Researcher: The site on this DUF3768 domain-containing protein from Maricaulis mixes aromatic and aliphatic side chains with a lysine, several acids and exposed backbone. A nanobody has to cover the greasy parts without stranding the polar groups it takes out of water.

The target is: MSPRLSRSERIAKLNDQLRARVGLPVFLGANEPDLGMVIMTRGVTSLTPEQILEAWMQVRRFSDFSDGNNPYGERDFGGFSIEGVGRVFWKIDYYADSTCSAGSEDPADPARSYRVLTIMLADEY

The starting nanobody is: QVQLQESGGGLVQAGGSLRLTCALSERDFRISTLGWFRQPPGKEREFVASLNLITGITHYTDSVKGRFTISRDNAENTLYLQMNSLKTEDTAVYYCAAKLRSGGLSEEYFDYWGQGTQVTVSS

Structure prediction before any mutation:
């Protein structure tokens, strides 16, 4: 019997699924839970189309996790640089539902959590 | 690592107001949420209020809704708790806290804590 994934790895896999869709068309089947949404701050939306595409690609491909930026193994935060822009960060927050009025108590269950992946510039934060 | 320092506590009469301040020693872009907790005399520490730094969404425990306001000054890297219409039941040590982990608002999800500041509300 394969061992069950840890809670942190189950959360991280859901985060990876949302992150993999950044900048790509989203199609939900009738029975698929809505994982959440991707938002860009005003600074990011003001970048050139080429810079925005670069930001999306770097969020999708991000793999530079360490104990410093990933202390709980959830793969919910990262940062990178874009030429002509500077430092860009992304972060996933977990909410109980799509109203985003309360945090999720069970982020490992996609039916009981709603993710918001935010892409932002360092100087906005 | 970031350090949190509360200030603004003291003695105040019931019905009065007080503003608590929490200074963060540096920016930590991993922090998702800042919050306030309190520990009344002889009781366990309890959640008071929180602020998500990116979305601006706030949450308050029921007993303080409409009386307390959490806010932030980005330029000064400072969190505030404005406490109005204070009651003797609000007497507690107040702590600010910062959360790296996304998740619930129970204290086990908060990673960094201040030393606390005493608020005493007299009748």
């Amino acid at each position: 019997m394969s061992p069950r994934l840890s809670r942190s790895e189950r959360i991280a896999k859901l985060n990876d699924q949302l992150r993999a869709r950044v900048g790509l068309p989203v199609f939900l089947g009738a029975n698929e839970p809505d994982l959440g949404m991707v938002i860009m701050t005003r600074g990011v939306t003001s970048l050139t189309p080429e810079q925005i595409l670069e930001a999306w690609m770097q969020v999708r491909r991000f793999s530079d996790f360490s104990d410093g930026n990933n202390p709980y193994g959830e793969r919910d935060f990262g940062g990178f640089s874009i030429e002509g822009v500077g430092r860009v960060f992304w972060k996933i927050d977990y909410y109980a539902d799509s109203t985003c009025s309360a945090g999720s108590e069970d982020p490992a269950d996609p039916a009981r959590s709603y993710r918001v992946l935010t892409i932002m510039l360092a100087d906005e934060y | 690592q970031v350090q949190l320092q509360e200030s603004g506590g003291g003695l105040v009469q019931a019905g009065g107001s007080l503003r608590l301040t929490c200074a963060l020693s540096e920016r930590d872009f991993r922090i998702s949420t800042l919050g306030w907790f309190r520990q009344p005399p002889g009781k366990e520490r309890e959640f008071v209020a929180s602020l998500n730094l990116i979305t601006g969404i706030t949450h308050y425990t029921d007993s303080v809704k409409g009386r307390f306001t959490i806010s932030r000054d980005n330029a000064e890297n400072t969190l505030y708790l404005q406490m109005n219409s204070l009651k003797t039941e609000d007497t507690a040590v107040y702590y600010c806290a910062a959360k790296l982990r996304s998740g619930g608002l129970s204290e086990e999800y908060f990673d960094y804590w201040g030393q606390g500041t005493q608020v005493t509300v007299s009748s």

Modeller: Every structure and outcome here is computed rather than measured, so read each effect on binding as a prediction. Numbering runs sequentially along each chain, without an antibody scheme.

Researcher: What is the verdict on D28G, in the binder's CDR1?

Modeller: Detrimental, by prediction. D28 only grazes the target's Y125, and the mutant has no reliable pose, so contacts don't explain the loss. Glycine may make the loop too flexible. The starting design remains the baseline.

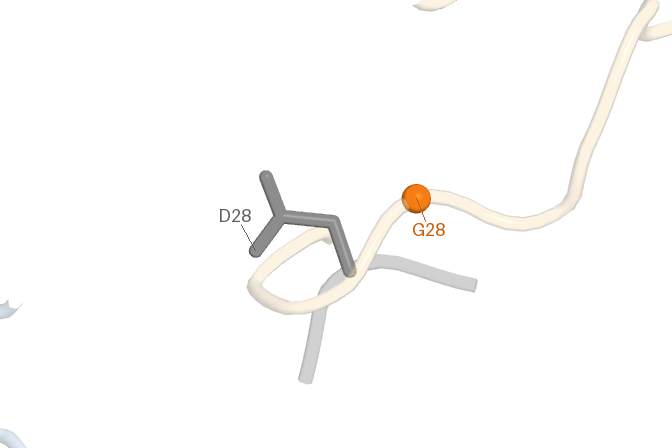
D28G is shown with no target residue near enough to draw; close-ups use gray for the old side chain, orange for the new and blue for the target. Only one of the repeated predictions is pictured each time, with dashes for its possible hydrogen bonds; the discussion ignores those that don't recur across predictions.

Researcher: Does F29I impair binding?

Modeller: Yes, predicted binding is impaired. In CDR1, F29 rests against the target's F77, F89, A122 and Y125. The isoleucine design cannot be placed with confidence, but a smaller, branched side chain probably fits this aromatic patch less well than a flat ring. F29 stays.

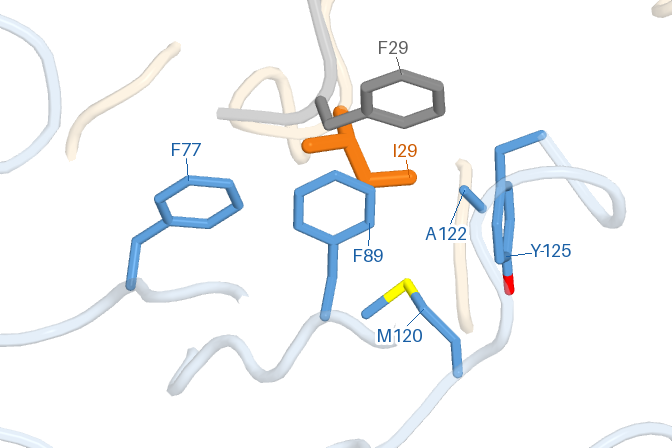
F29I is shown with target residues F77, F89, M120, A122 and Y125.

Researcher: Should R101F, in CDR3, be avoided?

Modeller: Yes, modelled binding drops, so it is set aside. R101 lies against the target's Y72, near the acidic E74 and D76. The mutant's pose is uncertain, though phenylalanine may lose a useful attraction to those acids.

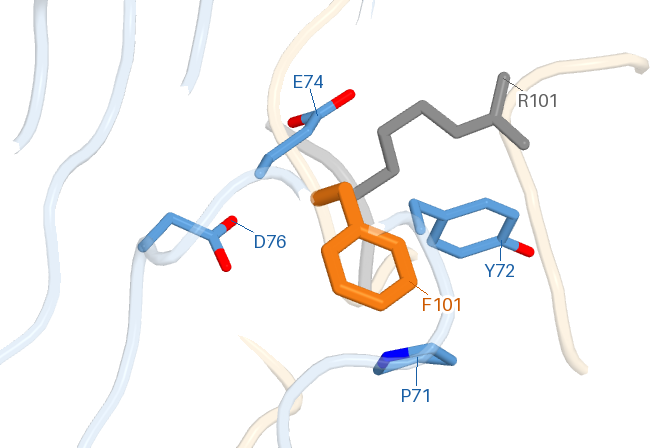
R101F is laid onto the earlier design's pose, beside target residues P71, Y72, E74 and D76.

Researcher: Is the R30F version a better binder than the baseline?

Modeller: No, it is predicted to be poorer. R30 in CDR1 hydrogen-bonds to the backbone of the target's G68 and leans on F77. A phenyl ring cannot donate that bond, a plausible cost, although no dependable pose shows what it does instead. We keep arginine.

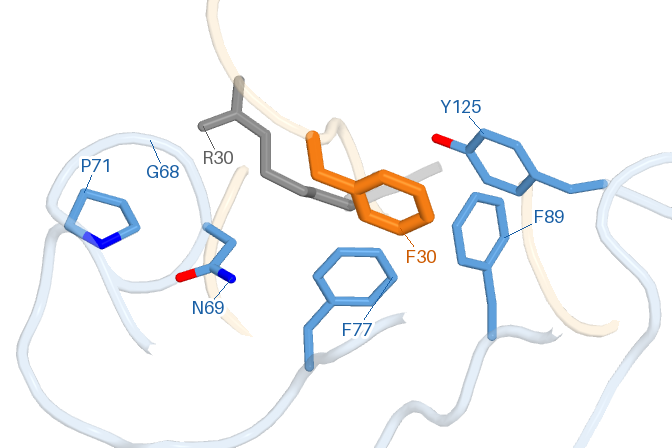
R30F is shown with target residues including G68, N69 and F77.

Researcher: Does I54V+R101N hurt or help?

Modeller: It hurts in the prediction, and neither mutation is kept. I54 in CDR2 touches the target's K91, T118, M120 and Y125, while the binder's R101 meets the target's Y72. Both replacements are shorter and may lose that packing, but the new contacts are unresolved and the blame cannot be divided.

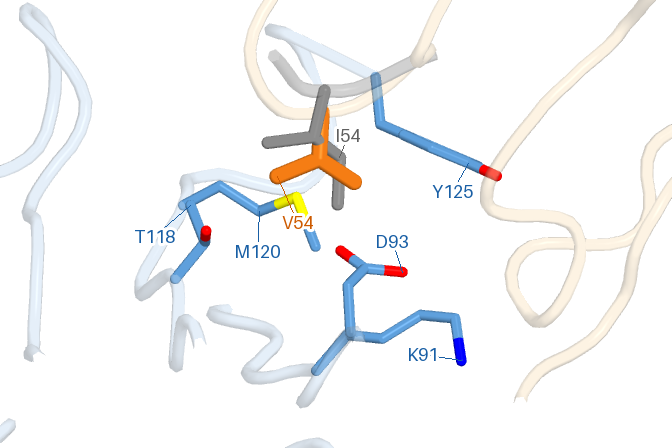
I54V is shown with target residues K91, D93, T118, M120 and Y125.

Researcher: What does R27V+T55Y do to binding?

Modeller: It is expected to weaken it, so the baseline stands. R27 in CDR1 hydrogen-bonds to the backbone of the target's Y125, and T55 in CDR2 to the target's Y95. Valine's side chain cannot make the first bond, and tyrosine may be too long for the second. Without a trustworthy pose, either could be responsible.

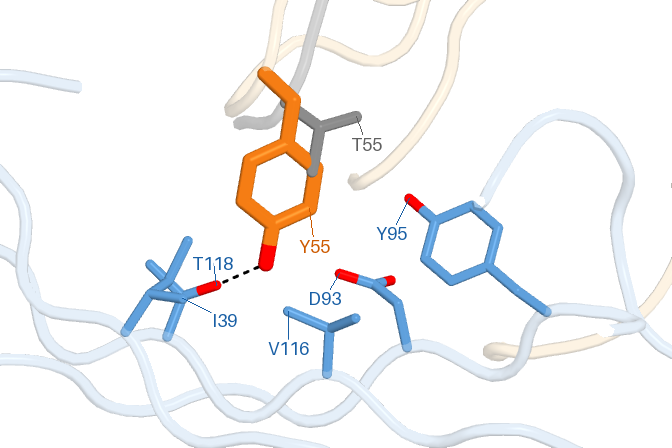
T55Y is shown with target residues I39, D93, Y95, V116 and T118.

Researcher: What is the verdict on R101Y+G104I?

Modeller: Strongly detrimental, as computed, and the pair is dropped. In CDR3, R101 contacts the target's Y72, and G104 pairs backbone to backbone with the target's S104. The mutant has no convincing placement. Isoleucine may forbid a backbone shape that glycine allows, but the lost charge could also contribute.

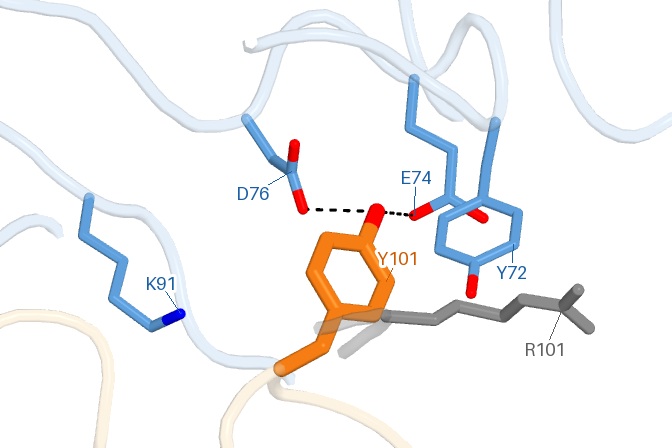
R101Y is shown with target residues Y72, E74, D76 and K91.

Researcher: Does R27Y impair binding?

Modeller: Yes, modelled binding suffers, so R27 stays. Its hydrogen-bond partner, Y125, ends the target chain, where a terminal carboxylate would suit a positive side chain. Tyrosine may forfeit that attraction, though its own contacts are uncertain.

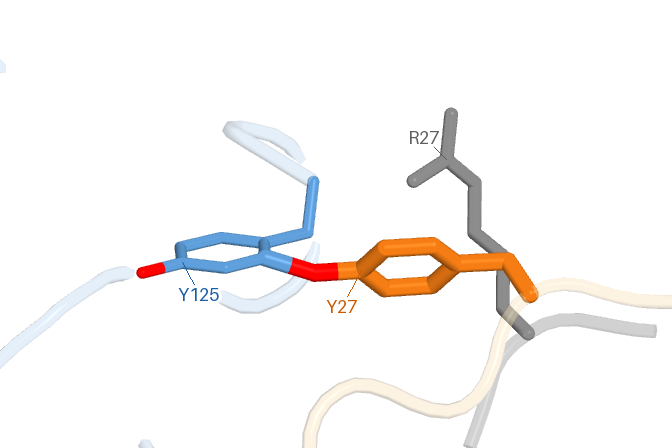
R27Y is shown with target residue Y125.

Researcher: Should R30V+S102D be avoided?

Modeller: Yes, predicted binding drops sharply, and the baseline is unchanged. Valine removes the side chain that bonds to the target's G68. S102 in CDR3 hydrogen-bonds to the target's K91, D93 and I92 backbone, and sits against D93 and Y94. Aspartate might be repelled by D93, but no clear pose emerges, and neither mutation is tested alone.

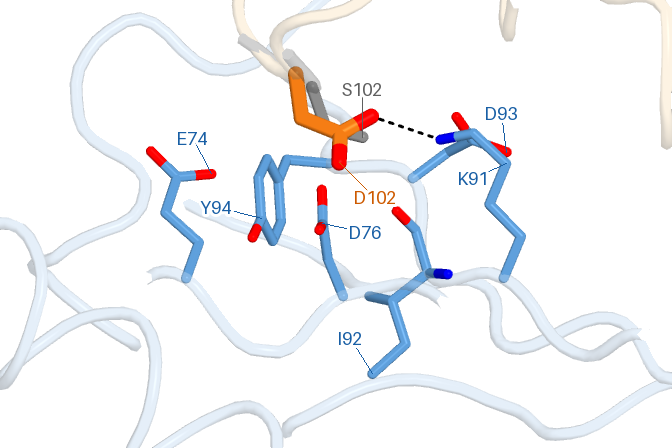
S102D is shown with target residues including K91, I92, D93 and Y94.

Researcher: Is the R101V design better than the baseline?

Modeller: No, it is computed to bind less well and is discarded. Its placement is unreliable, but valine may fall short of the target's Y72, which arginine reaches. Since phenylalanine also fares worse, hydrophobicity seems a poor substitute for a long, flexible, charged side chain here.

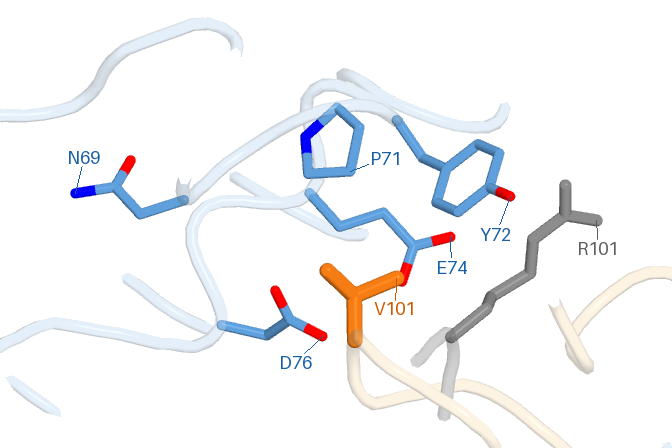
R101V is shown with target residues including Y72, E74 and D76.

Researcher: Say whether L105W hurts or helps.

Modeller: It helps predicted binding and becomes the baseline. L105 in CDR3 only brushes the target's E105, whereas tryptophan lies against the target's A102 and G103, and its backbone hydrogen-bonds to E105. Such small residues plausibly leave a flat surface for the broad indole ring. Elsewhere, the binder's R101 gains contact with the target's E74, while its I57 loses contact with the target's Y95.

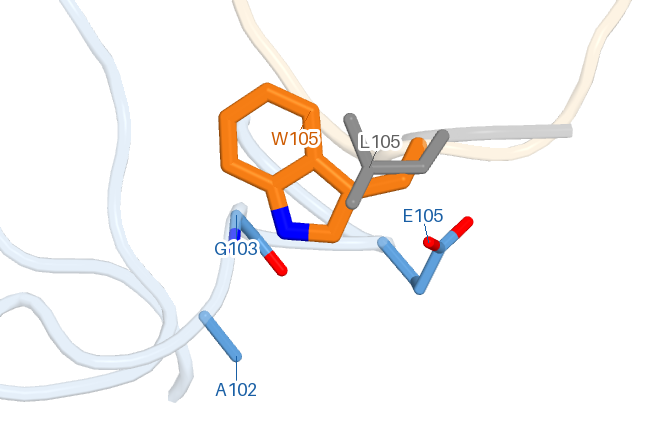
L105W is shown with target residues A102, G103 and E105.

Researcher: What does I54F do to binding?

Modeller: It greatly strengthens modelled binding and joins L105W in the baseline. Isoleucine at this stage touches the target's K91, T118 and M120. Phenylalanine keeps those and also reaches F77 and Y125, suggesting that the ring fills space between the target's strands and its terminal tyrosine. Nearby in CDR2, T55 gains a hydrogen bond to the target's Y95 and packing against V116, and the binder's I57 returns to Y95.

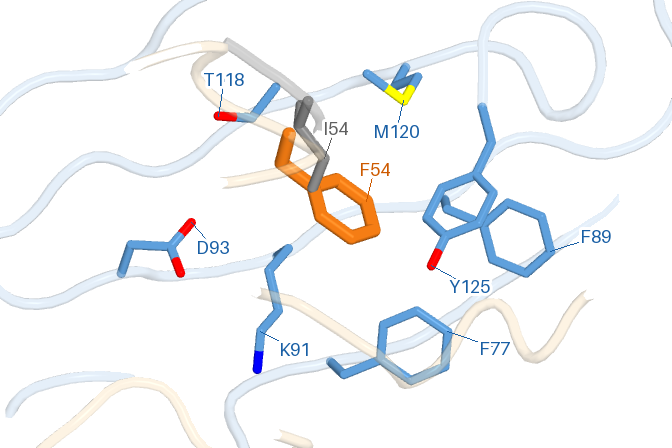
I54F is shown with target residues including F77, K91, T118, M120 and Y125.

Researcher: What is the verdict on F29G+R101Q?

Modeller: Detrimental in the prediction, so neither is carried forward. Glycine hardly reaches the target's F77, F89 and Y125, which the ring covered along with A122. Q101 keeps arginine's contacts with the target's Y72 and E74 and adds a hydrogen bond to E74. The binder's F54 gains the target's F89, but its L100 loses a backbone hydrogen bond to the target's K91. The vacated aromatic patch is a likely cost, though this design doesn't isolate it.

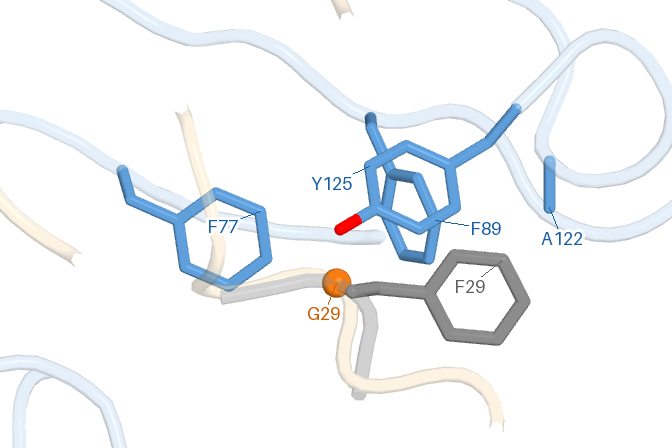
F29G is shown with target residues F77, F89, A122 and Y125.

Researcher: Does L53F, in CDR2, impair binding?

Modeller: Yes, it is predicted to, and leucine stays. Either side chain rests on the target's Y125, but the binder's neighbouring F54 now loses the target's F77. The added bulk may nudge that ring aside. A new hydrogen bond from binder S32 to target D93 and a salt bridge from binder R101 to target E74 apparently don't compensate.

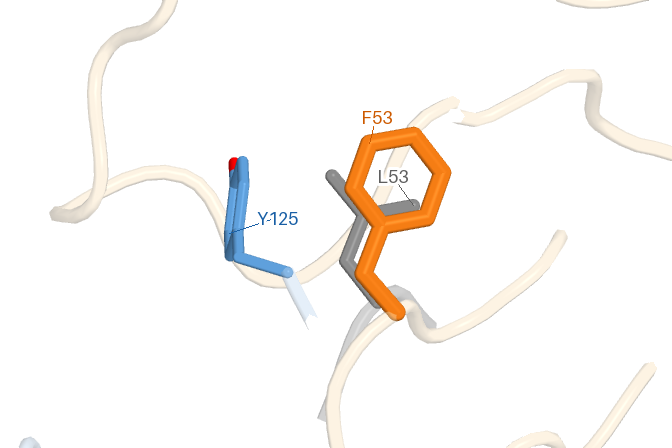
L53F is shown with target residue Y125.

Researcher: Is the F29Y+S102G version a better binder than the baseline?

Modeller: Yes, by prediction it is, and both mutations are adopted. Y29 preserves the ring's contacts with the target's F77, F89, A122 and Y125. G102 gives up serine's hydrogen bond to the target's D93 and most of its packing, while the binder's G103 gains a backbone-to-backbone bond with the target's Y94. Glycine may let CDR3 settle against that strand, but neither mutation can be credited alone.

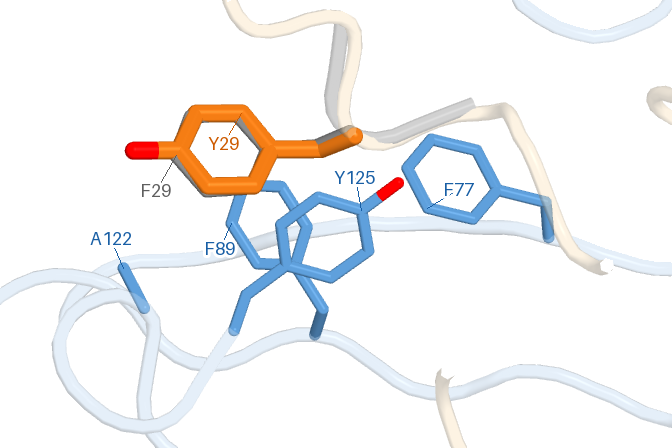
F29Y is shown with target residues F77, F89, A122 and Y125.

Researcher: Does S106E+D111Y, in CDR3, hurt or help?

Modeller: It hurts computed binding badly and is rejected. S106 skims the target's E105, while glutamate finds no lasting contact, perhaps because like charges repel. D111 hydrogen-bonds to and packs against the target's Y72, which tyrosine scarcely meets. The binder also loses the backbone bonds from L100 and G103, and Y29's contact with the target's A122, despite new links from N52 to the target's Y95 and from R101 to the target's E74. Either mutation could be unsettling the loop.

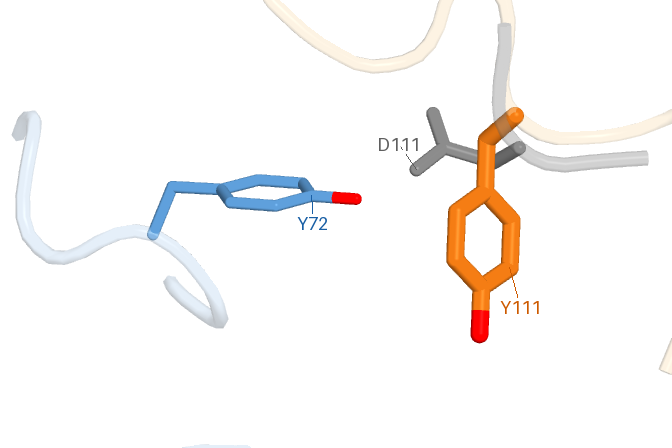
D111Y is shown with target residue Y72.

Researcher: What does R30K do to binding?

Modeller: Nothing notable; predicted binding holds steady, and the baseline keeps arginine. Lysine loses the hydrogen bond to the target's G68 backbone but lies along G68, N69 and F77. Given the loss with phenylalanine, a long, positive side chain may matter more than that particular bond.

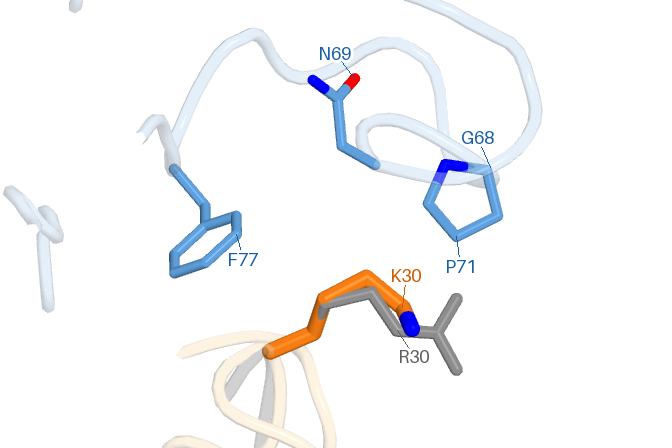
R30K is shown with target residues G68, N69, P71 and F77.

Researcher: Which design is best overall?

Modeller: The one carrying F29Y+I54F+S102G+L105W. It is predicted to bind far better than the start, and its interface is modelled with confidence.

Its sequence is: QVQLQESGGGLVQAGGSLRLTCALSERDYRISTLGWFRQPPGKEREFVASLNLFTGITHYTDSVKGRFTISRDNAENTLYLQMNSLKTEDTAVYYCAAKLRGGGWSEEYFDYWGQGTQVTVSS

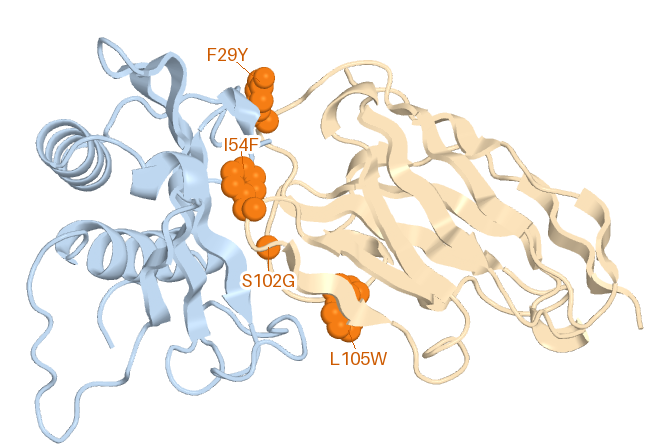
The whole final complex shows the target in pale blue and the binder in pale orange, with side chains that differ from the start as orange spheres.

Researcher: What does this target want from a binder?

Modeller: The predictions favor aromatic rings at binder positions 29 and 54, sharing the patch around the target's F77 and Y125, and tryptophan at 105 over the target's A102. Around these, they favor long, positive side chains: arginine at 27 by the target's chain end, arginine or lysine at 30, and arginine at 101 beside the target's Y72 and E74.

They also favor a CDR3 that can hydrogen-bond through its backbone, with glycines at 102 to 104, while the binder's T55 and D111 bond to the target's Y95 and Y72 respectively. Those preferences are less certain, since they rest on modelled contacts and paired mutations.

They disfavor aromatic replacements at 27, 30, 53 and 101, removing the ring at 29, and glycine at 28. Designs with a new acid at 102 or 106, near the target's own acids, also fare poorly, though each carries another mutation. Extra bulk appears useful where it reaches new target surface, and costly where it replaces a well-placed charge or disturbs a neighbour.